The target was NifW, the nitrogenase-stabilizing/protective protein of Rhodospirillum centenum. Its site comprised a loop, the flanking helices and the N-terminal region, and the binder was an antibody Fv. All structures here were modeled, so read every effect on binding as a prediction.

Target sequence: MRLIDTLMRLSAAEEFFEVLAVPYDPAVLRVARLHILRRMGERLSGTDLAALPDGAVRALARSALEAAYAEFTRTRPIDARVFQVLKTARHPRGRSFVPLSSLRR

Starting antibody: VH: QVQLVQSGAEVKKPGASVKVSCKASGYTSTVYSMNWVRQAPRQGLEWMGMIYYNIGFTRYAQKFKDRVTMTRDTSTSTVYMELSSLRSEDTAVYYCARNTFDSSNKPKDYWGQGTLVTVSS VL: DIVMTQTPLSLSVTPGQPASISCRSSESLLLVLGIIALYWYLHKPGQPPQLLIYLASNRYSGVPDRFSGSGSGTDFTLKISRVEAEDVGVYYCMQSLQLPLTFGGGTKVEIK

Predicted structure:
Amino acid sequence: MRLIDTLMRLSAAEEFFEVLAVPYDPAVLRVARLHILRRMGERLSGTDLAALPDGAVRALARSALEAAYAEFTRTRPIDARVFQVLKTARHPRGRSFVPLSSLRR
Amino acid sequence: QVQLVQSGAEVKKPGASVKVSCKASGYTSTVYSMNWVRQAPRQGLEWMGMIYYNIGFTRYAQKFKDRVTMTRDTSTSTVYMELSSLRSEDTAVYYCARNTFDSSNKPKDYWGQGTLVTVSS
Amino acid sequence: DIVMTQTPLSLSVTPGQPASISCRSSESLLLVLGIIALYWYLHKPGQPPQLLIYLASNRYSGVPDRFSGSGSGTDFTLKISRVEAEDVGVYYCMQSLQLPLTFGGGTKVEIK
Repeated sequence: MRLIDTLMRLSAAEEFFEVLAVPYDPAVLRVARLHILRRMGERLSGTDLAALPDGAVRALARSALEAAYAEFTRTRPIDARVFQVLKTARHPRGRSFVPLSSLRR
Repeated sequence: QVQLVQSGAEVKKPGASVKVSCKASGYTSTVYSMNWVRQAPRQGLEWMGMIYYNIGFTRYAQKFKDRVTMTRDTSTSTVYMELSSLRSEDTAVYYCARNTFDSSNKPKDYWGQGTLVTVSS
Repeated sequence: DIVMTQTPLSLSVTPGQPASISCRSSESLLLVLGIIALYWYLHKPGQPPQLLIYLASNRYSGVPDRFSGSGSGTDFTLKISRVEAEDVGVYYCMQSLQLPLTFGGGTKVEIK
């Protein structure tokens, strides 16, 4: 199975971090997972990953996830309260997975 | 082994629309992009856009963004490209093309046979 | 958009002689891990384009070893060590680093 096939089947943020071997703090993921995945998708939106070999897909996806995650781990405490408000406001959609290309929106 | 078979040649008047089909057979994965590339007479190759087959998301070249629509029908393994508001400059051979890597990291490059679209008054 | 500039526009080559085609990109095509997002196609009349070279320097399956690709950064070359009659057609470079995908203007190769 191609790596891009694997990534497109993932539904939980934790799966992306585990498949791409990117370390993370679970507490950060609980409050910021949708935003991190959205930013990851935005960083990858200019490249057709389906047309690349697995090594390139892994390197690009890992770099994008790391950068997206770093955006939130540098957040000051007051910015973290903004995430707390978002966390208490809404539950994620009830889909079982989020295709990679939908993250580009 | 993947084959891409396109619909037949079309003759259109300016202002009309054309919809070209590209049917895939012998596929092994649904996670791929299908590109559309055209060549006008005495011109080079020009990328028009692509569709991600499994989810239907599209990306269009800016030149065509307002006039092109790409769709797919997963039940028939067919991708469509529709170009509206045709002009004489749209006379060209239109190709569907797939360039991917297989699970052994070997490249796979497949092109349809091409569809001539002629726009004339 | 990445602009791809090919030279020459055409070549007329005596059979058995070498040919060299240049492609220059407006931006580096280095993707990651030494991978260069540059492809060479041959387009013969009445046929769809055929892939010759992928990722700058790798021959596609079934492509004769008289074809070779080289280059890095923004400057790339396709070489044909001994041109044969079957090599006639228009050669295109293409970048896949970023969307939109863009082609060079083409180089027509003819036999004298």

Residues are numbered sequentially along each chain. The starting antibody served as the first working design.

## Variant 1: heavy-chain V31T

V31, in CDR-H1, rested against target I4, D5 and M8. Threonine was predicted to leave binding about the same and was not kept. Similar in shape to valine, it preserved those contacts and hydrogen-bonded to target D5, perhaps only repaying the cost of taking its hydroxyl out of water.

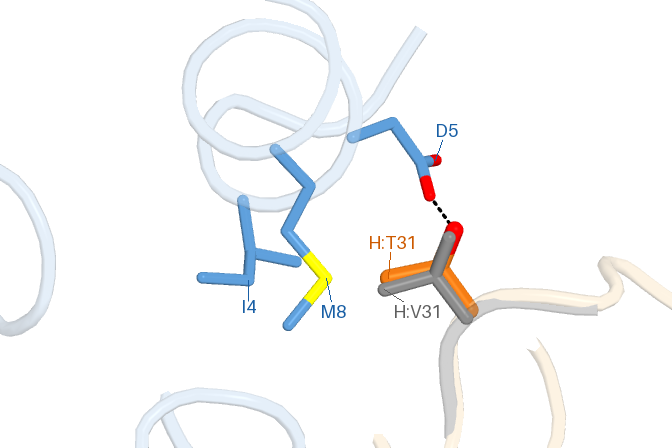
Heavy-chain V31T, with the old side chain gray, the new one orange, and target I4, D5 and M8 blue. Only one of the repeated predictions is pictured each time, with dashes for its possible hydrogen bonds; the text counts only contacts that most of the models share.

## Variant 2: heavy-chain F101Y

In CDR-H3, F101 covered target A51, L52 and P53 while its backbone hydrogen-bonded to target R2. The mutation was computed to be neutral, so phenylalanine stayed. Tyrosine made the same contacts, suggesting that its hydroxyl added little.

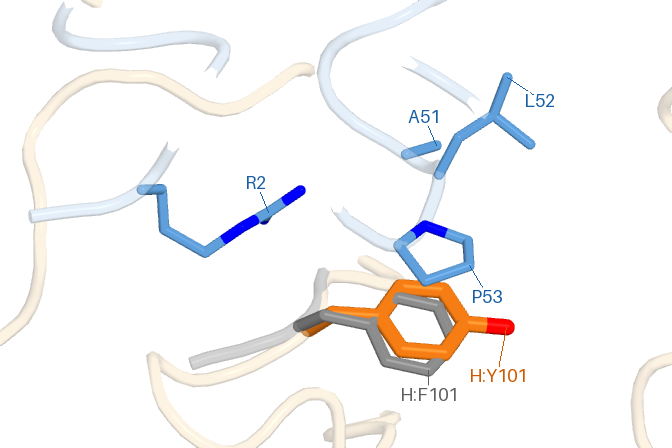
Heavy-chain F101Y with target R2, A51, L52 and P53.

## Variant 3: heavy-chain Y52R and T100E

Y52, in CDR-H2, lay against target D48 and R104, hydrogen-bonding to the latter; T100, in CDR-H3, grazed target A50 and A51. Together the mutations were predicted to boost binding, and both entered the working design.

The arginine hydrogen-bonded to the backbone of target S45 and T47, while the glutamate remained peripheral. Some contacts elsewhere disappeared, including that of heavy-chain M50 with target D48. A positive side chain plausibly suited this loop's carbonyls and acidic residue, but neither mutation was tested alone.

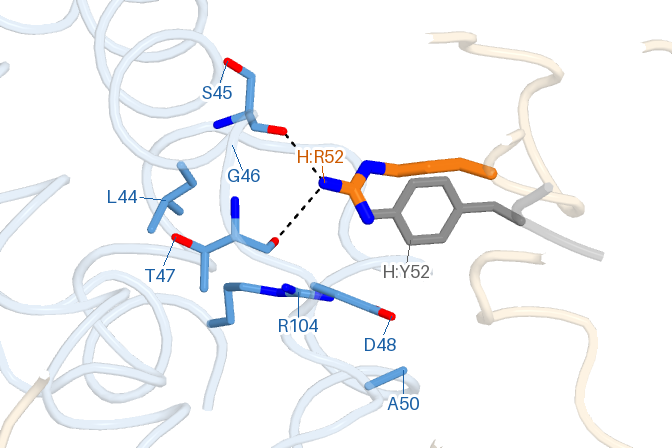
Heavy-chain Y52R with target L44 through D48, A50 and R104.

## Variant 4: heavy-chain Y53F and N99M

Y53, in CDR-H2, had no consistent target contact, whereas N99, in CDR-H3, touched target A51. This variant was expected to bind about as well as the working design and was set aside. Phenylalanine found no lasting partner, and methionine only brushed target A50 and A51. New CDR-H1 hydrogen bonds to target R2 may have offset those lost by heavy-chain R52 and F101.

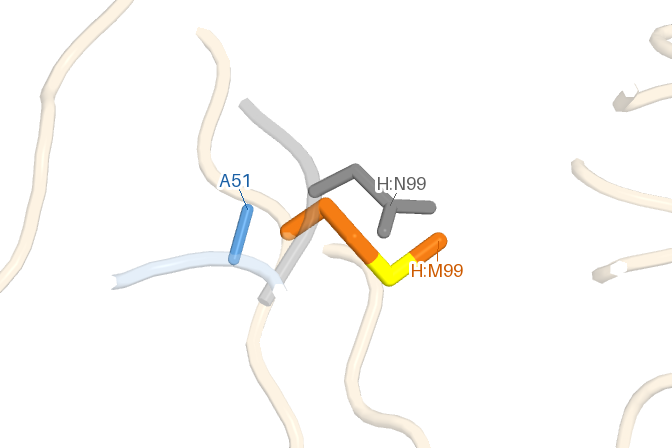
Heavy-chain N99M with target A51.

## Variant 5: heavy-chain Y32L and R52N

Y32, in CDR-H1, skimmed target A50, and R52 hydrogen-bonded to the backbone of target S45 and T47. The pair was computed to be strongly unfavorable and was dropped. The antibody could no longer be placed reliably on the target. Asparagine lacks arginine's reach and charge, but either mutation could have been responsible.

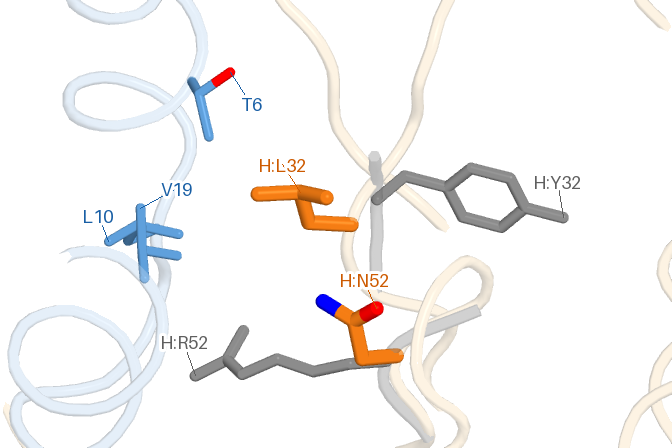
Heavy-chain R52N and Y32L with target T6, L10 and V19, the previous antibody overlaid on the new pose.

## Variant 6: heavy-chain R52K

Here the arginine bonded to target S45 and T47 became lysine. Predicted binding hardly changed, and arginine was retained. Lysine hydrogen-bonded to the backbone of target L44, S45 and T47, so in this arrangement either long, positive side chain apparently sufficed.

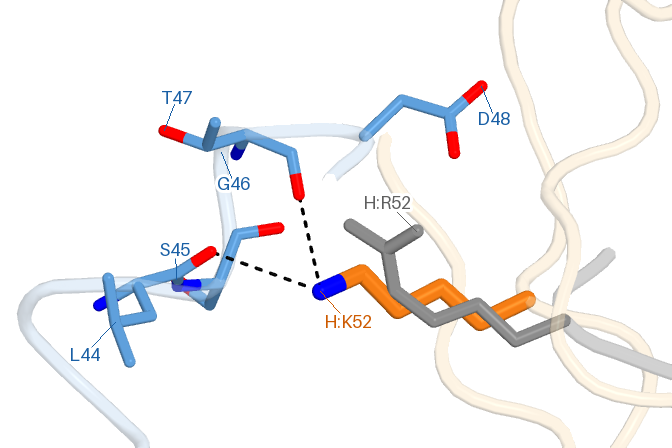
Heavy-chain R52K with target L44 through D48.

## Variant 7: heavy-chain E100W

E100 made only glancing contact with target A50 and A51. Tryptophan was predicted to diminish binding and was discarded. It gained no real packing, while heavy-chain V31 lost target I4 and M8 and heavy-chain Y32 picked up target I4 and D5. The bulky ring may have disturbed how CDR-H1 sat.

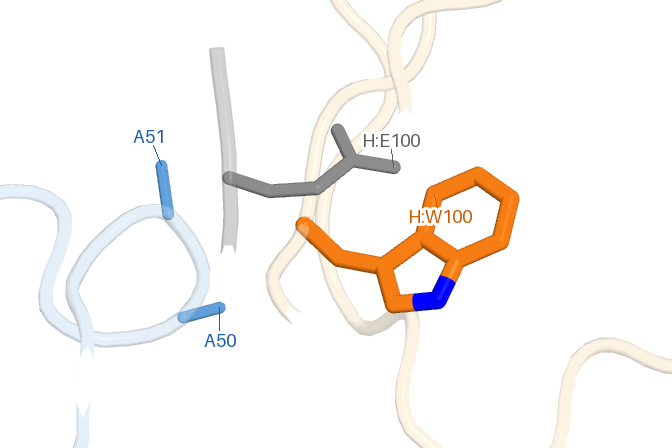
Heavy-chain E100W with target A50 and A51.

## Variant 8: light-chain V32P

V32, in CDR-L1, sat against A56, A59 and L60 on a target helix. The proline variant was expected to be a stronger binder and became the working design.

Proline touched only target A59, so extra local packing was not the explanation. Its ring restricts the backbone and may have steadied CDR-L1. Contacts also shifted farther away: heavy-chain R52 traded its bonds to the target backbone for a salt bridge with target D48 and packing against target A50, while heavy-chain R59 hydrogen-bonded to the backbone of target S45.

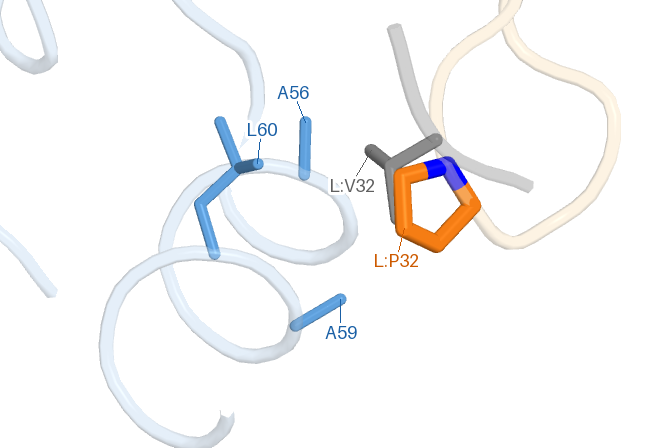
Light-chain V32P with target A56, A59 and L60.

## Variant 9: heavy-chain R52K again

R52 now paired with target D48 and leaned on target A50. This time lysine was predicted to diminish binding sharply, and arginine stayed. Lysine held no persistent target contact. It had replaced arginine beside backbone carbonyls, but probably could not reproduce the reach and geometry of this salt bridge. A conservative mutation's effect can depend on the rest of the design.

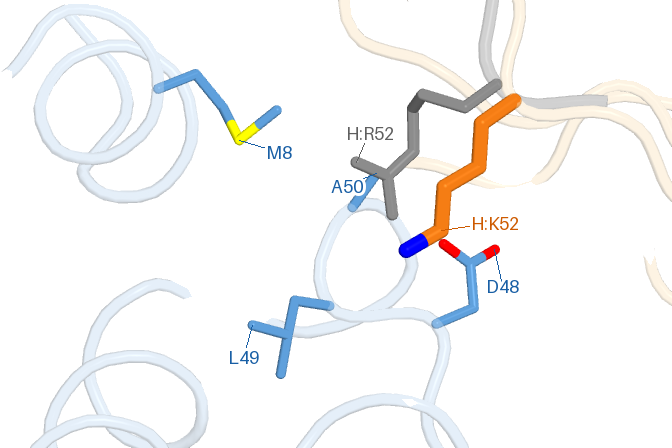
Heavy-chain R52K with target M8, D48, L49 and A50.

## Variant 10: light-chain I35L

I35, in CDR-L1, packed against target A56. Leucine was computed to be favorable and was carried forward. It only grazed target P53 and A56, while contact with target L60 passed from light-chain L31 to P32. These contacts did not clearly explain the gain; moving the side chain's branch point may have let the loop settle better.

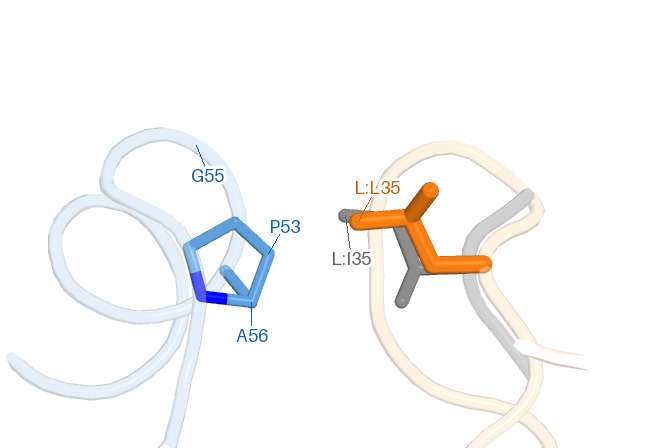
Light-chain I35L with target P53, G55 and A56.

## Variant 11: heavy-chain Y32V

Y32 still lightly touched target A50. With valine, the antibody was expected to be a weaker binder, so tyrosine remained. Valine just reached target R2. Despite new hydrogen bonds elsewhere, heavy-chain S29 lost its bond to target D5, and heavy-chain S103 left target M1. The aromatic ring may have supported the surrounding loops.

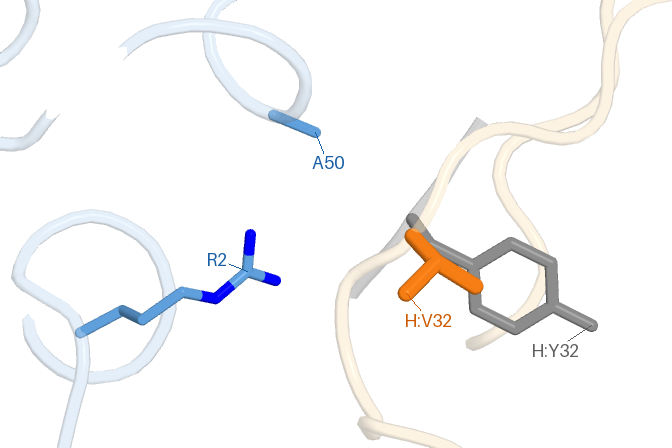
Heavy-chain Y32V with target R2 and A50.

## Variant 12: heavy-chain D102S

D102, in CDR-H3, had marginal contact with target R2. Serine was computed to be slightly unfavorable and was not adopted. Its contact was equally faint, while heavy-chain V31 and R52 lost packing with target M8 and A50, respectively. Aspartate's charge may have offered a mild attraction to target R2.

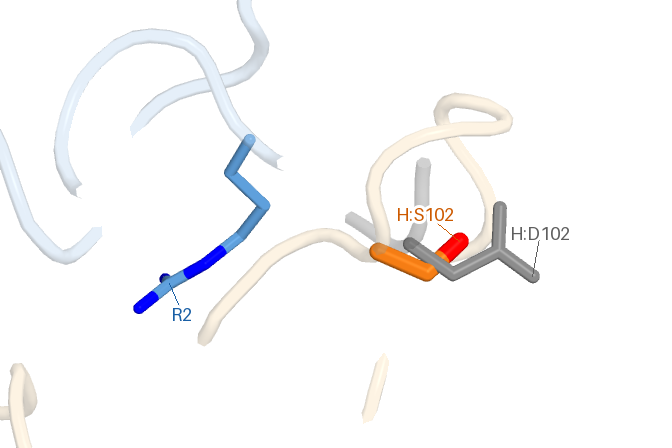
Heavy-chain D102S with target R2.

## Variant 13: heavy-chain F101Y and D102W

F101 lay across target A51, L52 and P53, with D102 near target R2. The double mutant was expected to be a much weaker binder and was rejected. No dependable bound arrangement emerged. Tyrosine's earlier neutrality cast suspicion on the bulky tryptophan, but the working design had since changed, leaving the cause uncertain.

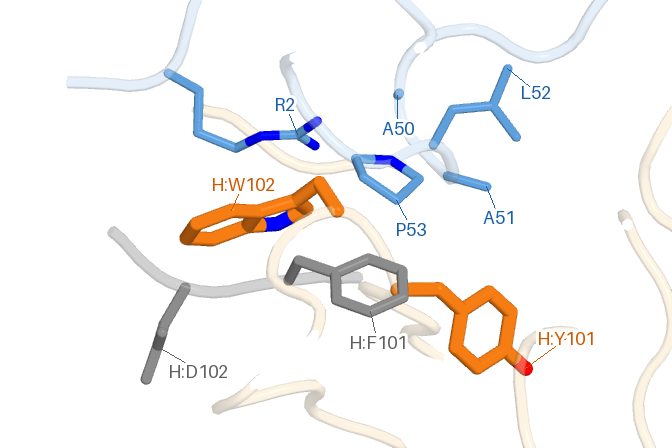
Heavy-chain D102W and F101Y with target R2 and A50 through P53, the previous antibody overlaid on the new pose.

## Variant 14: heavy-chain F101M and light-chain L99N

Heavy-chain F101 covered target A51 through P53. Light-chain L99, in CDR-L3, touched target G46 and D48 and shared a backbone hydrogen bond with the glycine. The combination was predicted to diminish binding, and neither mutation was kept.

Methionine preserved the ring's contacts and added others with target R2 and A50. Asparagine merely skimmed target S45 and G46, and heavy-chain S33 lost its hydrogen bond to target D48. Losing leucine's hold on the loop may have mattered, though the two effects could not be separated.

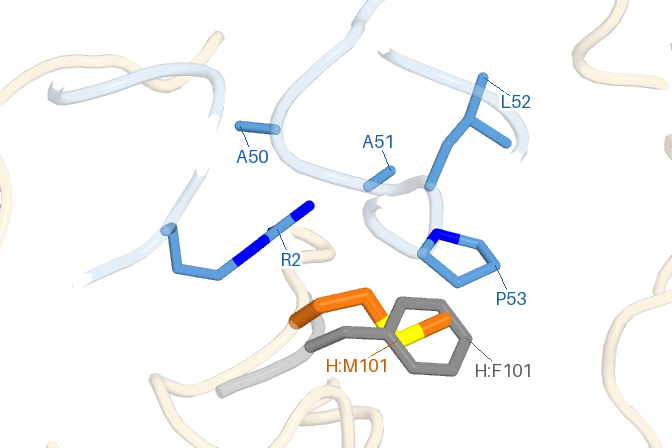
Heavy-chain F101M with target R2 and A50 through P53.

## The final design

The best design combined heavy-chain Y52R and T100E with light-chain V32P and I35L. It was expected to be a far stronger binder than the starting antibody, and its interface was modeled with confidence.

Final antibody: VH: QVQLVQSGAEVKKPGASVKVSCKASGYTSTVYSMNWVRQAPRQGLEWMGMIRYNIGFTRYAQKFKDRVTMTRDTSTSTVYMELSSLRSEDTAVYYCARNEFDSSNKPKDYWGQGTLVTVSS VL: DIVMTQTPLSLSVTPGQPASISCRSSESLLLPLGLIALYWYLHKPGQPPQLLIYLASNRYSGVPDRFSGSGSGTDFTLKISRVEAEDVGVYYCMQSLQLPLTFGGGTKVEIK

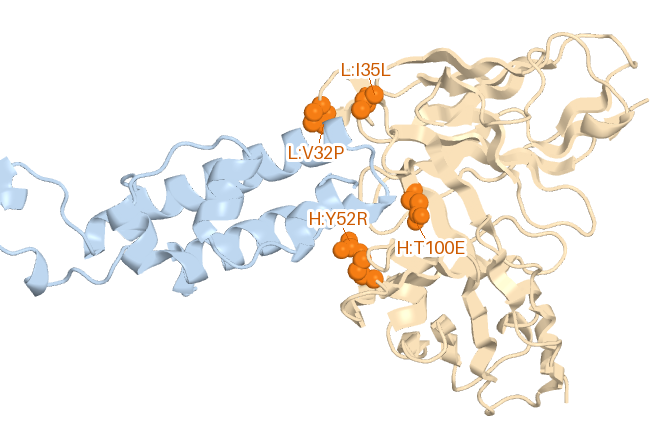
The final complex, with the target pale blue, the antibody pale orange and the mutated side chains as orange spheres.

## What the predictions favored

The predictions favored surrounding target D48 with a salt-bridging arginine at heavy-chain 52, a hydrogen-bonding serine at heavy-chain 33 and leucine at light-chain 99. Nonpolar patches were matched by an aromatic ring at heavy-chain 101, over target A51 through P53, and a small branched residue at heavy-chain 31, against target I4 and M8. Along the helix bearing target A56, A59 and L60, proline at light-chain 32 and leucine at light-chain 35 were preferred.

At the margins, the predictions favored keeping heavy-chain Y32 and, mildly, D102. They argued against tryptophan at heavy-chain 100 and against lysine at heavy-chain 52 once the salt bridge had formed. Less certainly, because these came only in pairs, they discouraged tryptophan at heavy-chain 102 and asparagine at heavy-chain 52 or light-chain 99.